Reading a minibinder interface on a Nocardia STAS domain protein

The target is a STAS domain-containing protein from Nocardia, possibly just one domain of it: MQGPRRKGLDGMGQQWSGFEIATEARDTAVVVTAAGEVDMVTAVRLREALDAAQRTSGIPTVLDLSRIDFFDSSGLEVLVDLHHRARLRVVASAAVRRPLGVTGLDRVLDVYDDLAAALAG

The starting design is an 83-residue minibinder: NEIEEFIEKVDERFKEVRRKYPDPPVSPDLEELEPAWIALKYLYRKYKKDPDGEEDEELEEIIRIMLENIFSQLEELLEKLEQ

Predicted complex (target, then binder):
């Protein structure tokens, strides 16, 4: 199904993909929020956002994937690579938790049920 | 190398499952294991092909953990299917 249509200043994502990503610096963390689908195309944008967030000093990066509906090997690669560089806290939807659990990455990554839990870390 | 041998071992076990159970019973574990296995193989091949990379022991260890977890779950599934 088509995602919501966007016009004007929302121009970070492609209108038909519905993939959105935003970064917010907070007191205790940099929060990167993504919604939609992570595949080999959109994973590039996810990696770029996480790269930028991890350069923001010594506070943790929280990746909120609670609104992701699809998450493939491109997404897993990003998580492994970026976690290797610096600690990453991940809020995961069911679509993200499934591959993390099956691969065992949920024992490697810091996975949380919601953003509040990830921020309390 | 050891990781590649392990990958081949797991790949053969998935092939054995498909041969032995060409129409496998609907199983959430199998429907989740195979896509995860495909994702892991892709991740390893990309890691291995890094032209600028040094050997990265930490990333290799993460990949090994993933391989062992998927293999263990596949073995448990096979045991249940063979009862």
């Amino acid at each position: 199904m088509q995602g919501p249509r966007r016009k004007g200043l929302d121009g970070m994502g492609q209108q038909w993909s519905g993939f959105e990503i935003a970064t917010e610096a907070r007191d205790t963390a940099v929060v990167v929020t993504a919604a939609g689908e992570v595949d080999m195309v959109t994973a590039v944008r996810l990696r770029e956002a996480l790269d930028a967030a991890q350069r923001t000093s010594g506070i943790p990066t929280v990746l909120d994937l609670s609104r992701i509906d699809f998450f493939d090997s491109s997404g897993l690669e990003v998580l492994v690579d970026l976690h290797h560089r610096a600690r990453l806290r991940v809020v995961a939807s069911a679509a993200v938790r499934r591959p993390l659990g099956v691969t065992g990455l949920d024992r490697v990554l810091d996975v949380y049920d919601d953003l509040a839990a990830a921020l309390a870390g | 190398n050891e990781i590649e041998e392990f990958i081949e071992k797991v790949d053969e076990r998935f092939k054995e499952v498909r041969r032995k159970y060409p129409d496998p019973p609907v199983s959430p574990d199998l429907e989740e294991l195979e896509p995860a296995w495909i994702a892991l193989k892709y991740l390893y091949r990309k890691y291995k092909k890094d032209p600028d990379g040094e050997e990265d022991e930490e990333l290799e260890e993460i990949i090994r953990i993933m391989l062992e977890n998927i293999f263990s779950q596949l073995e448990e599934l096979l045991e249940k299917l063979e009862q």

The site on the target is mostly helical. It includes the nonpolar Leu76, Val80, Val102, Leu105 and Val108, the polar Ser73, His84 and Thr103, and the charged Glu77, Asp81 and Arg98. The binder meets it with its second and third helices. All structures here are computed, and every effect comes from comparing predicted interfaces, with nothing measured.

Each step is judged against the reference, the best design so far, which is initially the starting design.

Problem 1. What does phenylalanine in place of the binder's Glu58 do?

Solution. It is predicted to be helpful, and this design becomes the reference. Glu58, on the third helix, only grazes the target's His84, whereas the new ring rests against both His83 and His84. Elsewhere, binder Ile65 gains contact with target Gly104, and binder Asn69 loses its hydrogen bonds to the backbone of Gly101 and Val102. A flat aromatic face against the histidines probably outweighs that loss.

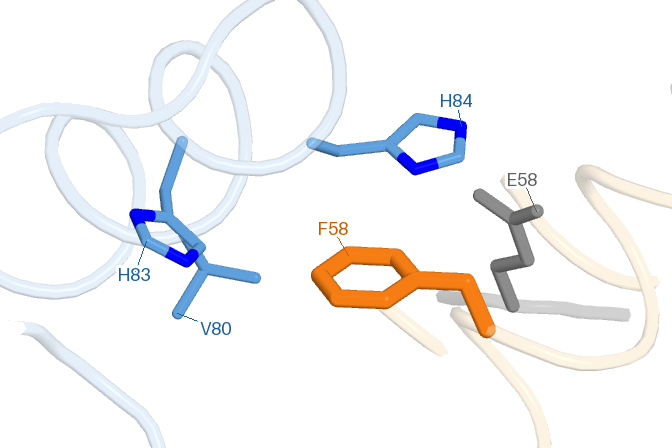
Phenylalanine in place of Glu58 near target Val80, His83 and His84, with the old side chain gray, the new one orange and the target's residues blue. Each close-up shows one of several predicted models, with close polar atoms joined by dashes; the text goes by what most predictions agree on, which may be fewer bonds.

Problem 2. How does the binder fare with asparagine in place of Lys46?

Solution. The substitution is predicted to be harmful, so lysine stays. In the reference, this second-helix lysine forms a salt bridge with the target's Asp81. With asparagine, the model cannot place the binder reliably. A short, neutral side chain presumably lacks the reach and charge to serve this acidic patch.

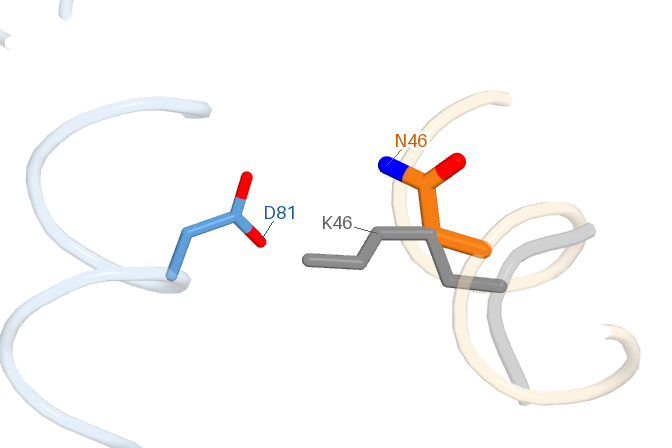
Asparagine in place of Lys46, with target Asp81.

Problem 3. What follows from glutamate in place of Leu33 together with aspartate in place of Glu55?

Solution. The pair is predicted to be very damaging and is dropped. Leu33, on the second helix, lightly brushes the target's Val102, and Glu55, on the third, lies against its His84. Afterwards no dependable binding position emerges. A charge beside valine may be costly, or aspartate may fall short of the histidine, but the effects cannot be separated.

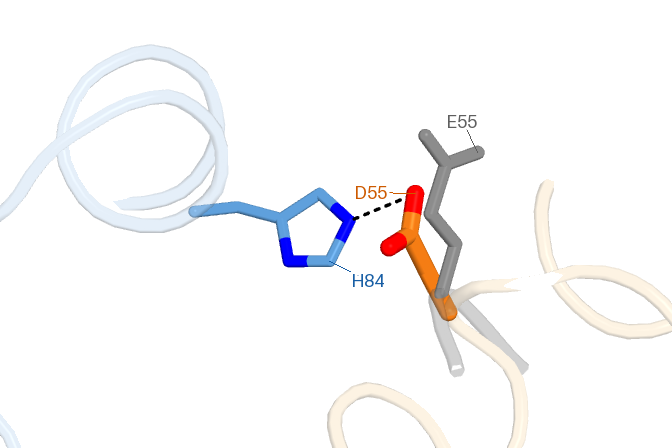
Aspartate in place of Glu55, with target His84.

Problem 4. What is the effect of glutamine in place of Met66?

Solution. This is predicted to be harmful, and the reference stands. The third-helix methionine sits against the target's Thr103 and Leu105, while glutamine touches Thr103 and Gly104. The whole binder shifts: its Leu40 reaches Thr103 and Leu105 and its Tyr47 reaches Val80, but its Ala39 leaves Ser73 and its Phe58 leaves both histidines. A polar amide seems a poor partner for Leu105.

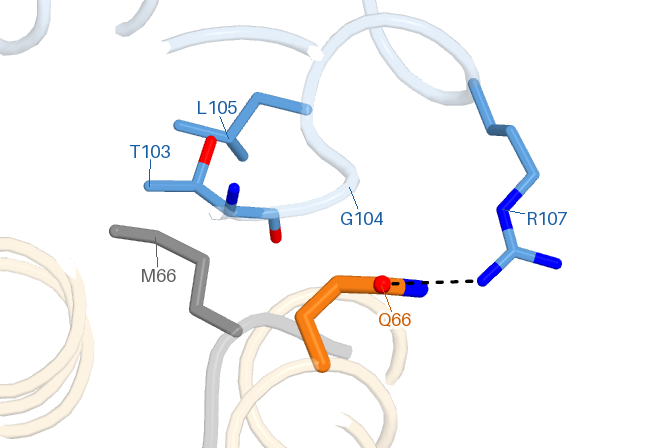
Glutamine in place of Met66, with target Thr103, Gly104, Leu105 and Arg107.

Problem 5. What happens with tryptophan in place of Glu32 and glutamine in place of Phe58?

Solution. Together they are predicted to be harmful, and neither is kept. On the second helix, tryptophan spreads over the target's Phe71, Asp72, Arg98 and Pro99 but gives up the salt bridge to Arg98. Glutamine barely reaches His84, where phenylalanine covers both histidines. Binder Asn69 regains its backbone hydrogen bonds, while binder Gln73 loses its bond to Val102. Undoing the gain of the first step may explain the result, though tryptophan's share is unknown.

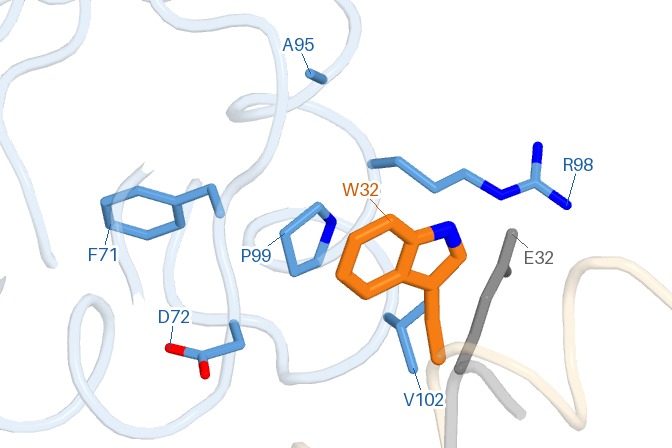
Tryptophan in place of Glu32, with target Phe71, Asp72, Arg98 and Pro99.

Problem 6. What does glutamine in place of Ile62 do?

Solution. It is predicted to be severely damaging, so isoleucine remains. From the third helix, Ile62 nestles among the target's Val80, Leu105 and Val108. With glutamine, the binder's placement becomes uncertain. The likely reason is that these hydrocarbon side chains offer a buried amide no hydrogen-bond partners.

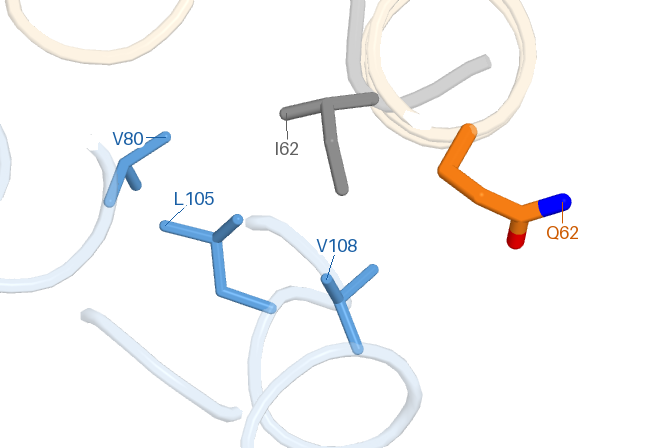
Glutamine in place of Ile62, with target Val80, Leu105 and Val108.

Problem 7. How does phenylalanine in place of Leu43 change things?

Solution. The substitution is predicted to be highly advantageous and joins Phe58 in a new reference. Leu43, on the second helix, makes only glancing contact with the target's Val80, whereas phenylalanine presses against both Glu77 and Val80. Binder Tyr42 also gains a hydrogen bond to Asp81, and Phe58 trades His83 for Val80. The larger ring appears to fill spare room and settle its neighbours.

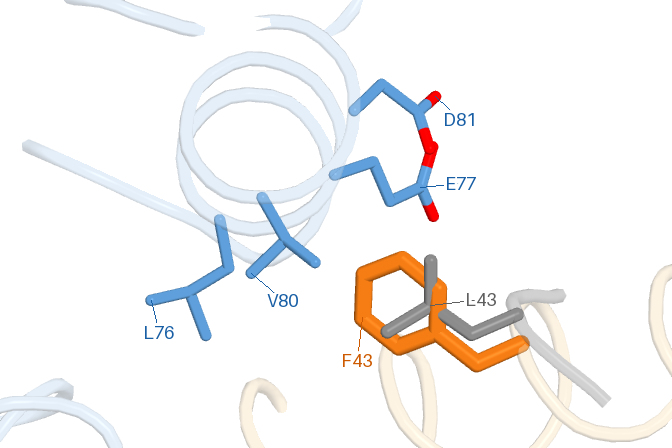
Phenylalanine in place of Leu43, with target Leu76, Glu77, Val80 and Asp81.

Problem 8. What comes of glutamate in place of Ala36 along with leucine in place of Phe58?

Solution. Predicted to be very harmful, this pair is discarded. Ala36, on the second helix, just skims the target's Leu76, Val102 and Thr103, and Phe58 lies on Val80 and His84. The variant has no trustworthy modelled position. Glutamate may force bulk and charge into a close, largely nonpolar spot, and leucine lacks a flat ring, so either could be responsible.

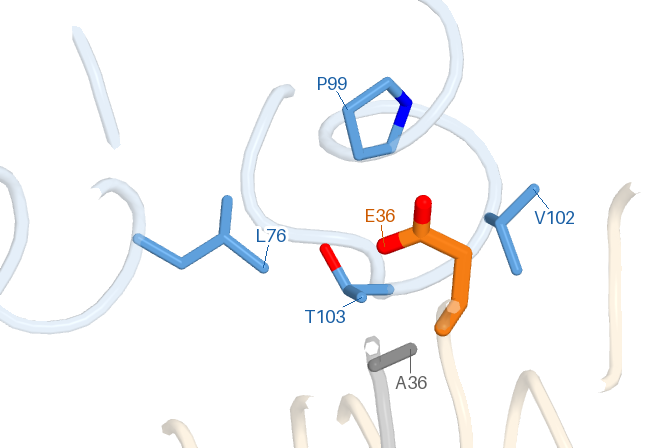
Glutamate in place of Ala36, with target Leu76, Pro99, Val102 and Thr103.

Problem 9. What results from arginine in place of Tyr42 and histidine in place of Asn69?

Solution. The combination is predicted to be damaging and is not adopted. Tyr42 lies against the target's Glu77 and Asp81 and hydrogen-bonds to the latter, while arginine bonds to Ser73 instead. On the third helix, histidine keeps asparagine's contacts with Thr103 and Gly104, adds Val102, and hydrogen-bonds to Arg107 and the Gly101 backbone. However, binder Ile38 and Ala39 lose Ser73 and Leu76, respectively. The losses along the second helix may outweigh the new bonds, though neither substitution is tested alone.

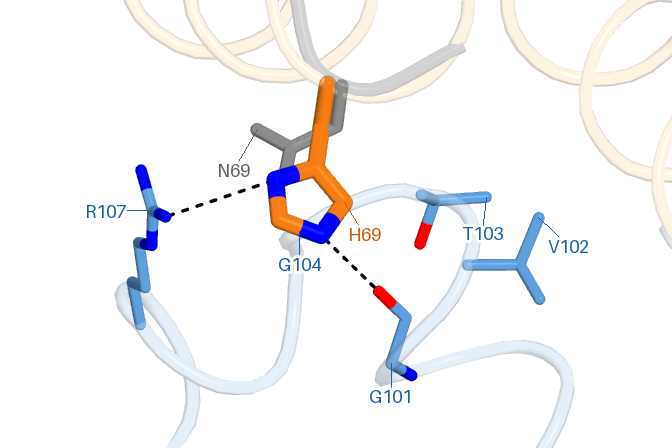
Histidine in place of Asn69, with target Gly101, Val102, Thr103, Gly104 and Arg107.

Problem 10. What about isoleucine in place of Phe43 with phenylalanine in place of Met66?

Solution. These are predicted to be strongly damaging, leaving the reference as it is. Phe43 covers the target's Glu77 and Val80, and Met66 covers Thr103 and Leu105. After the exchange, the model finds no convincing arrangement. Both newcomers are nonpolar, which suggests a problem of shape: isoleucine may underfill one space, or a rigid ring may crowd the other.

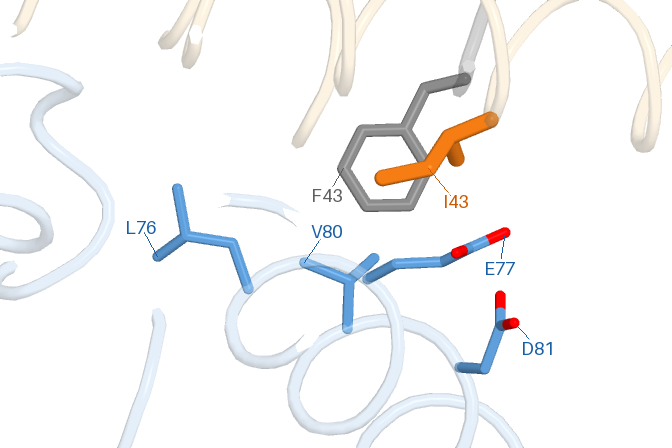
Isoleucine in place of Phe43, with target Leu76, Glu77, Val80 and Asp81.

Problem 11. How does the binder respond to tyrosine in place of Ile62?

Solution. Tyrosine is predicted to be very harmful and is rejected. Isoleucine fits against the target's Val80, Leu105 and Val108, but with tyrosine the docking becomes unreliable. Taken with the glutamine result, this suggests a pocket that needs a compact, wholly nonpolar side chain.

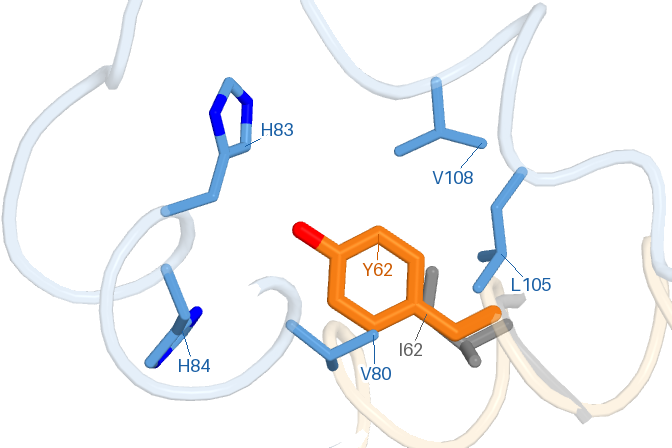
Tyrosine in place of Ile62, with target Val80, His83, His84, Leu105 and Val108.

Problem 12. What do asparagine in place of Glu2 and asparagine in place of Phe58 do together?

Solution. The outcome is predicted to be severely harmful, and both are set aside. Glu2, on the first helix, has no lasting contact with the target, whereas Phe58 rests on its Val80 and His84. The variant cannot be positioned with confidence. Losing the ring is the likelier cause, but an effect of position 2 on the binder's own fold cannot be excluded.

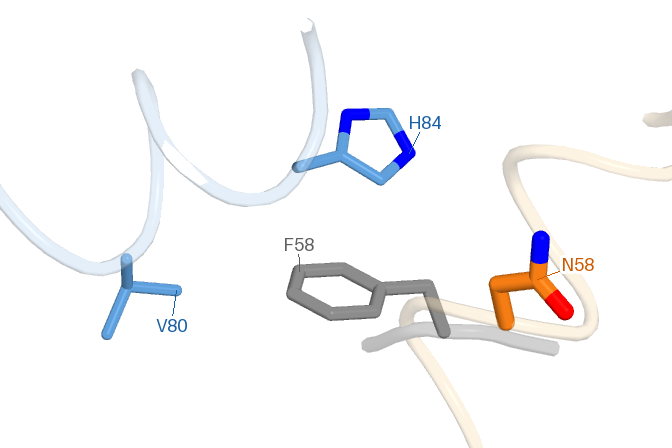
Asparagine in place of Phe58, with target Val80 and His84.

Problem 13. What is the effect of tyrosine in place of Leu59 with isoleucine in place of Met66?

Solution. The pair is predicted to be advantageous, and both enter the reference. Leu59, on the third helix, makes no consistent contact, but tyrosine hydrogen-bonds to the target's Asp81 and leans on His84. Isoleucine keeps methionine's contact with Leu105 and lets go of Thr103. Binder Lys46 loses its salt bridge to Asp81, and binder Asn69 loses Gly104. Tyrosine may be taking over as a partner for Asp81, although the gain can only be credited to the pair.

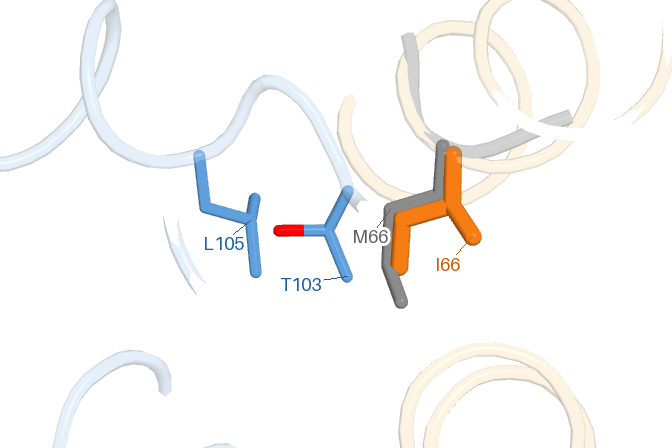
Isoleucine in place of Met66, with target Thr103 and Leu105.

Problem 14. What does aspartate in place of Glu32 do?

Solution. It is predicted to be tolerated, with essentially no change, so the reference keeps glutamate. The shorter acid still touches the target's Arg98 but no longer forms the salt bridge. That bridge apparently contributes little, perhaps because water competes for it.

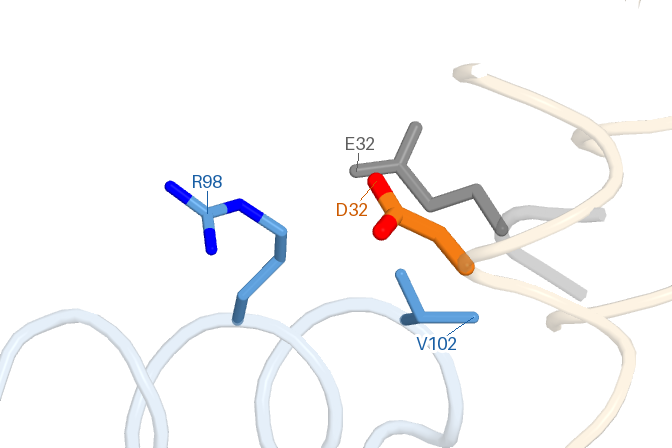
Aspartate in place of Glu32, with target Arg98 and Val102.

Problem 15. What happens with leucine in place of the binder's Gln73?

Solution. Leucine is predicted to be harmless but brings no gain, and it is not carried forward. The third-helix glutamine touches the target's Val102 and hydrogen-bonds to its backbone. Leucine retains only the packing. Either the bond matters little or a better nonpolar match makes up for it.

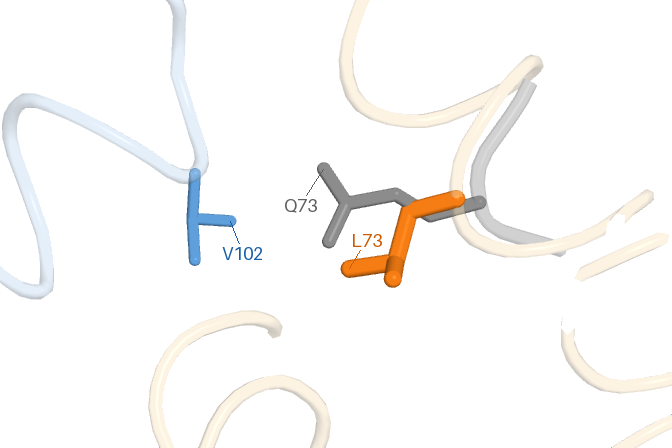
Leucine in place of Gln73, with target Val102.

Problem 16. How does the binder fare with glutamine in place of Glu54 and tyrosine in place of Phe58?

Solution. Both together are predicted to be tolerated, performing about like the reference, which is retained. Position 54, on the third helix, has no stable target contact either way. Tyrosine preserves the packing on the target's Val80 and His84 and adds a hydrogen bond to the Val80 backbone. The ring seems to be what counts, with no evident benefit from the hydroxyl.

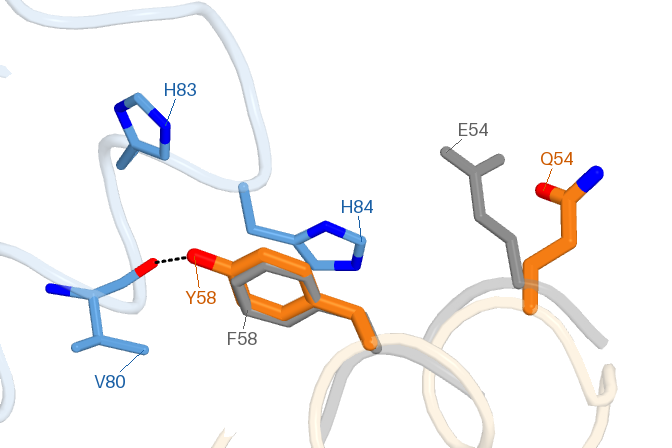
Tyrosine in place of Phe58 and glutamine in place of Glu54, with target Val80, His83 and His84.

Problem 17. What follows from isoleucine in place of Pro35?

Solution. This is predicted to be harmless, making no real difference, and proline stays. Pro35, on the second helix, touches the target's Ser73, and isoleucine extends the contact to Asp72. Extra hydrocarbon against these polar residues probably earns little.

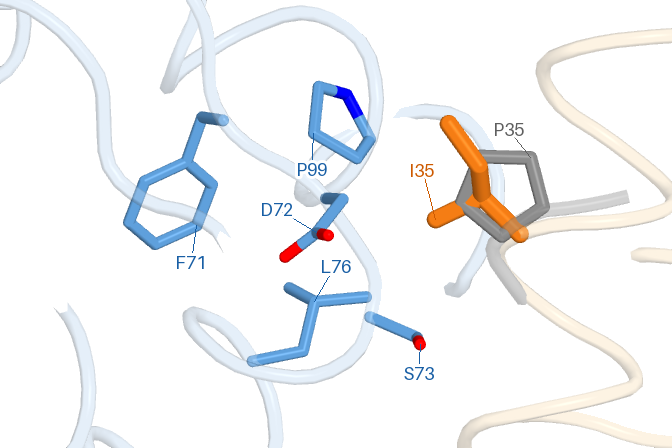
Isoleucine in place of Pro35, with target Phe71, Asp72, Ser73, Leu76 and Pro99.

The best design overall is the reference from step 13, carrying Phe43, Phe58, Tyr59 and Ile66. Its interface is confidently modelled and is predicted to be far better than that of the starting design.

Its sequence is: NEIEEFIEKVDERFKEVRRKYPDPPVSPDLEELEPAWIALKYFYRKYKKDPDGEEDEFYEEIIRIILENIFSQLEELLEKLEQ

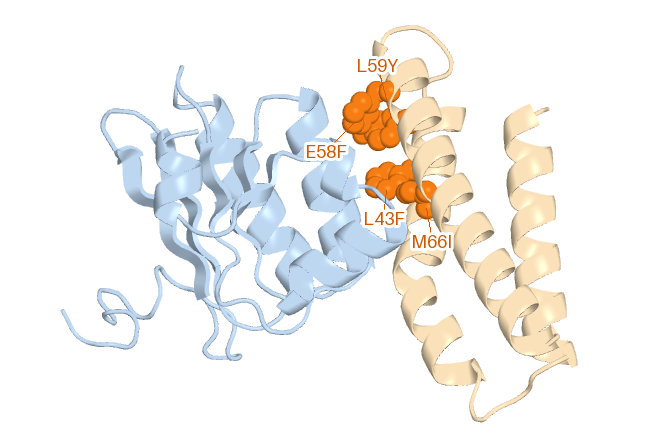
The final complex, with the target pale blue, the binder pale orange and the side chains that differ from the start as orange spheres.

For this target, the predictions favor a nonpolar core centred on its Val80, Leu105 and Val108. The binder should offer a compact isoleucine at position 62, phenylalanine at 43 over Glu77 and Val80, and phenylalanine or tyrosine at 58 against Val80 and His84. Position 66 suits methionine or isoleucine beside Leu105. Tyrosines at 42 and 59 supply hydrogen bonds to the target's Asp81, though the support for each comes from paired substitutions. Lys46 is preferred to asparagine, at least while it bridges to Asp81. Binder positions 32, 35 and 73 accept some variation without gain.

The predictions argue against glutamine at 62 or 66 and a bulky tyrosine at 62. Less certainly, they discourage a charge at 33 or 36 and removal of the ring at 43 or 58. Added contacts or hydrogen bonds alone do not ensure a predicted gain, and well-fitted packing around the target's Val80 appears to matter most.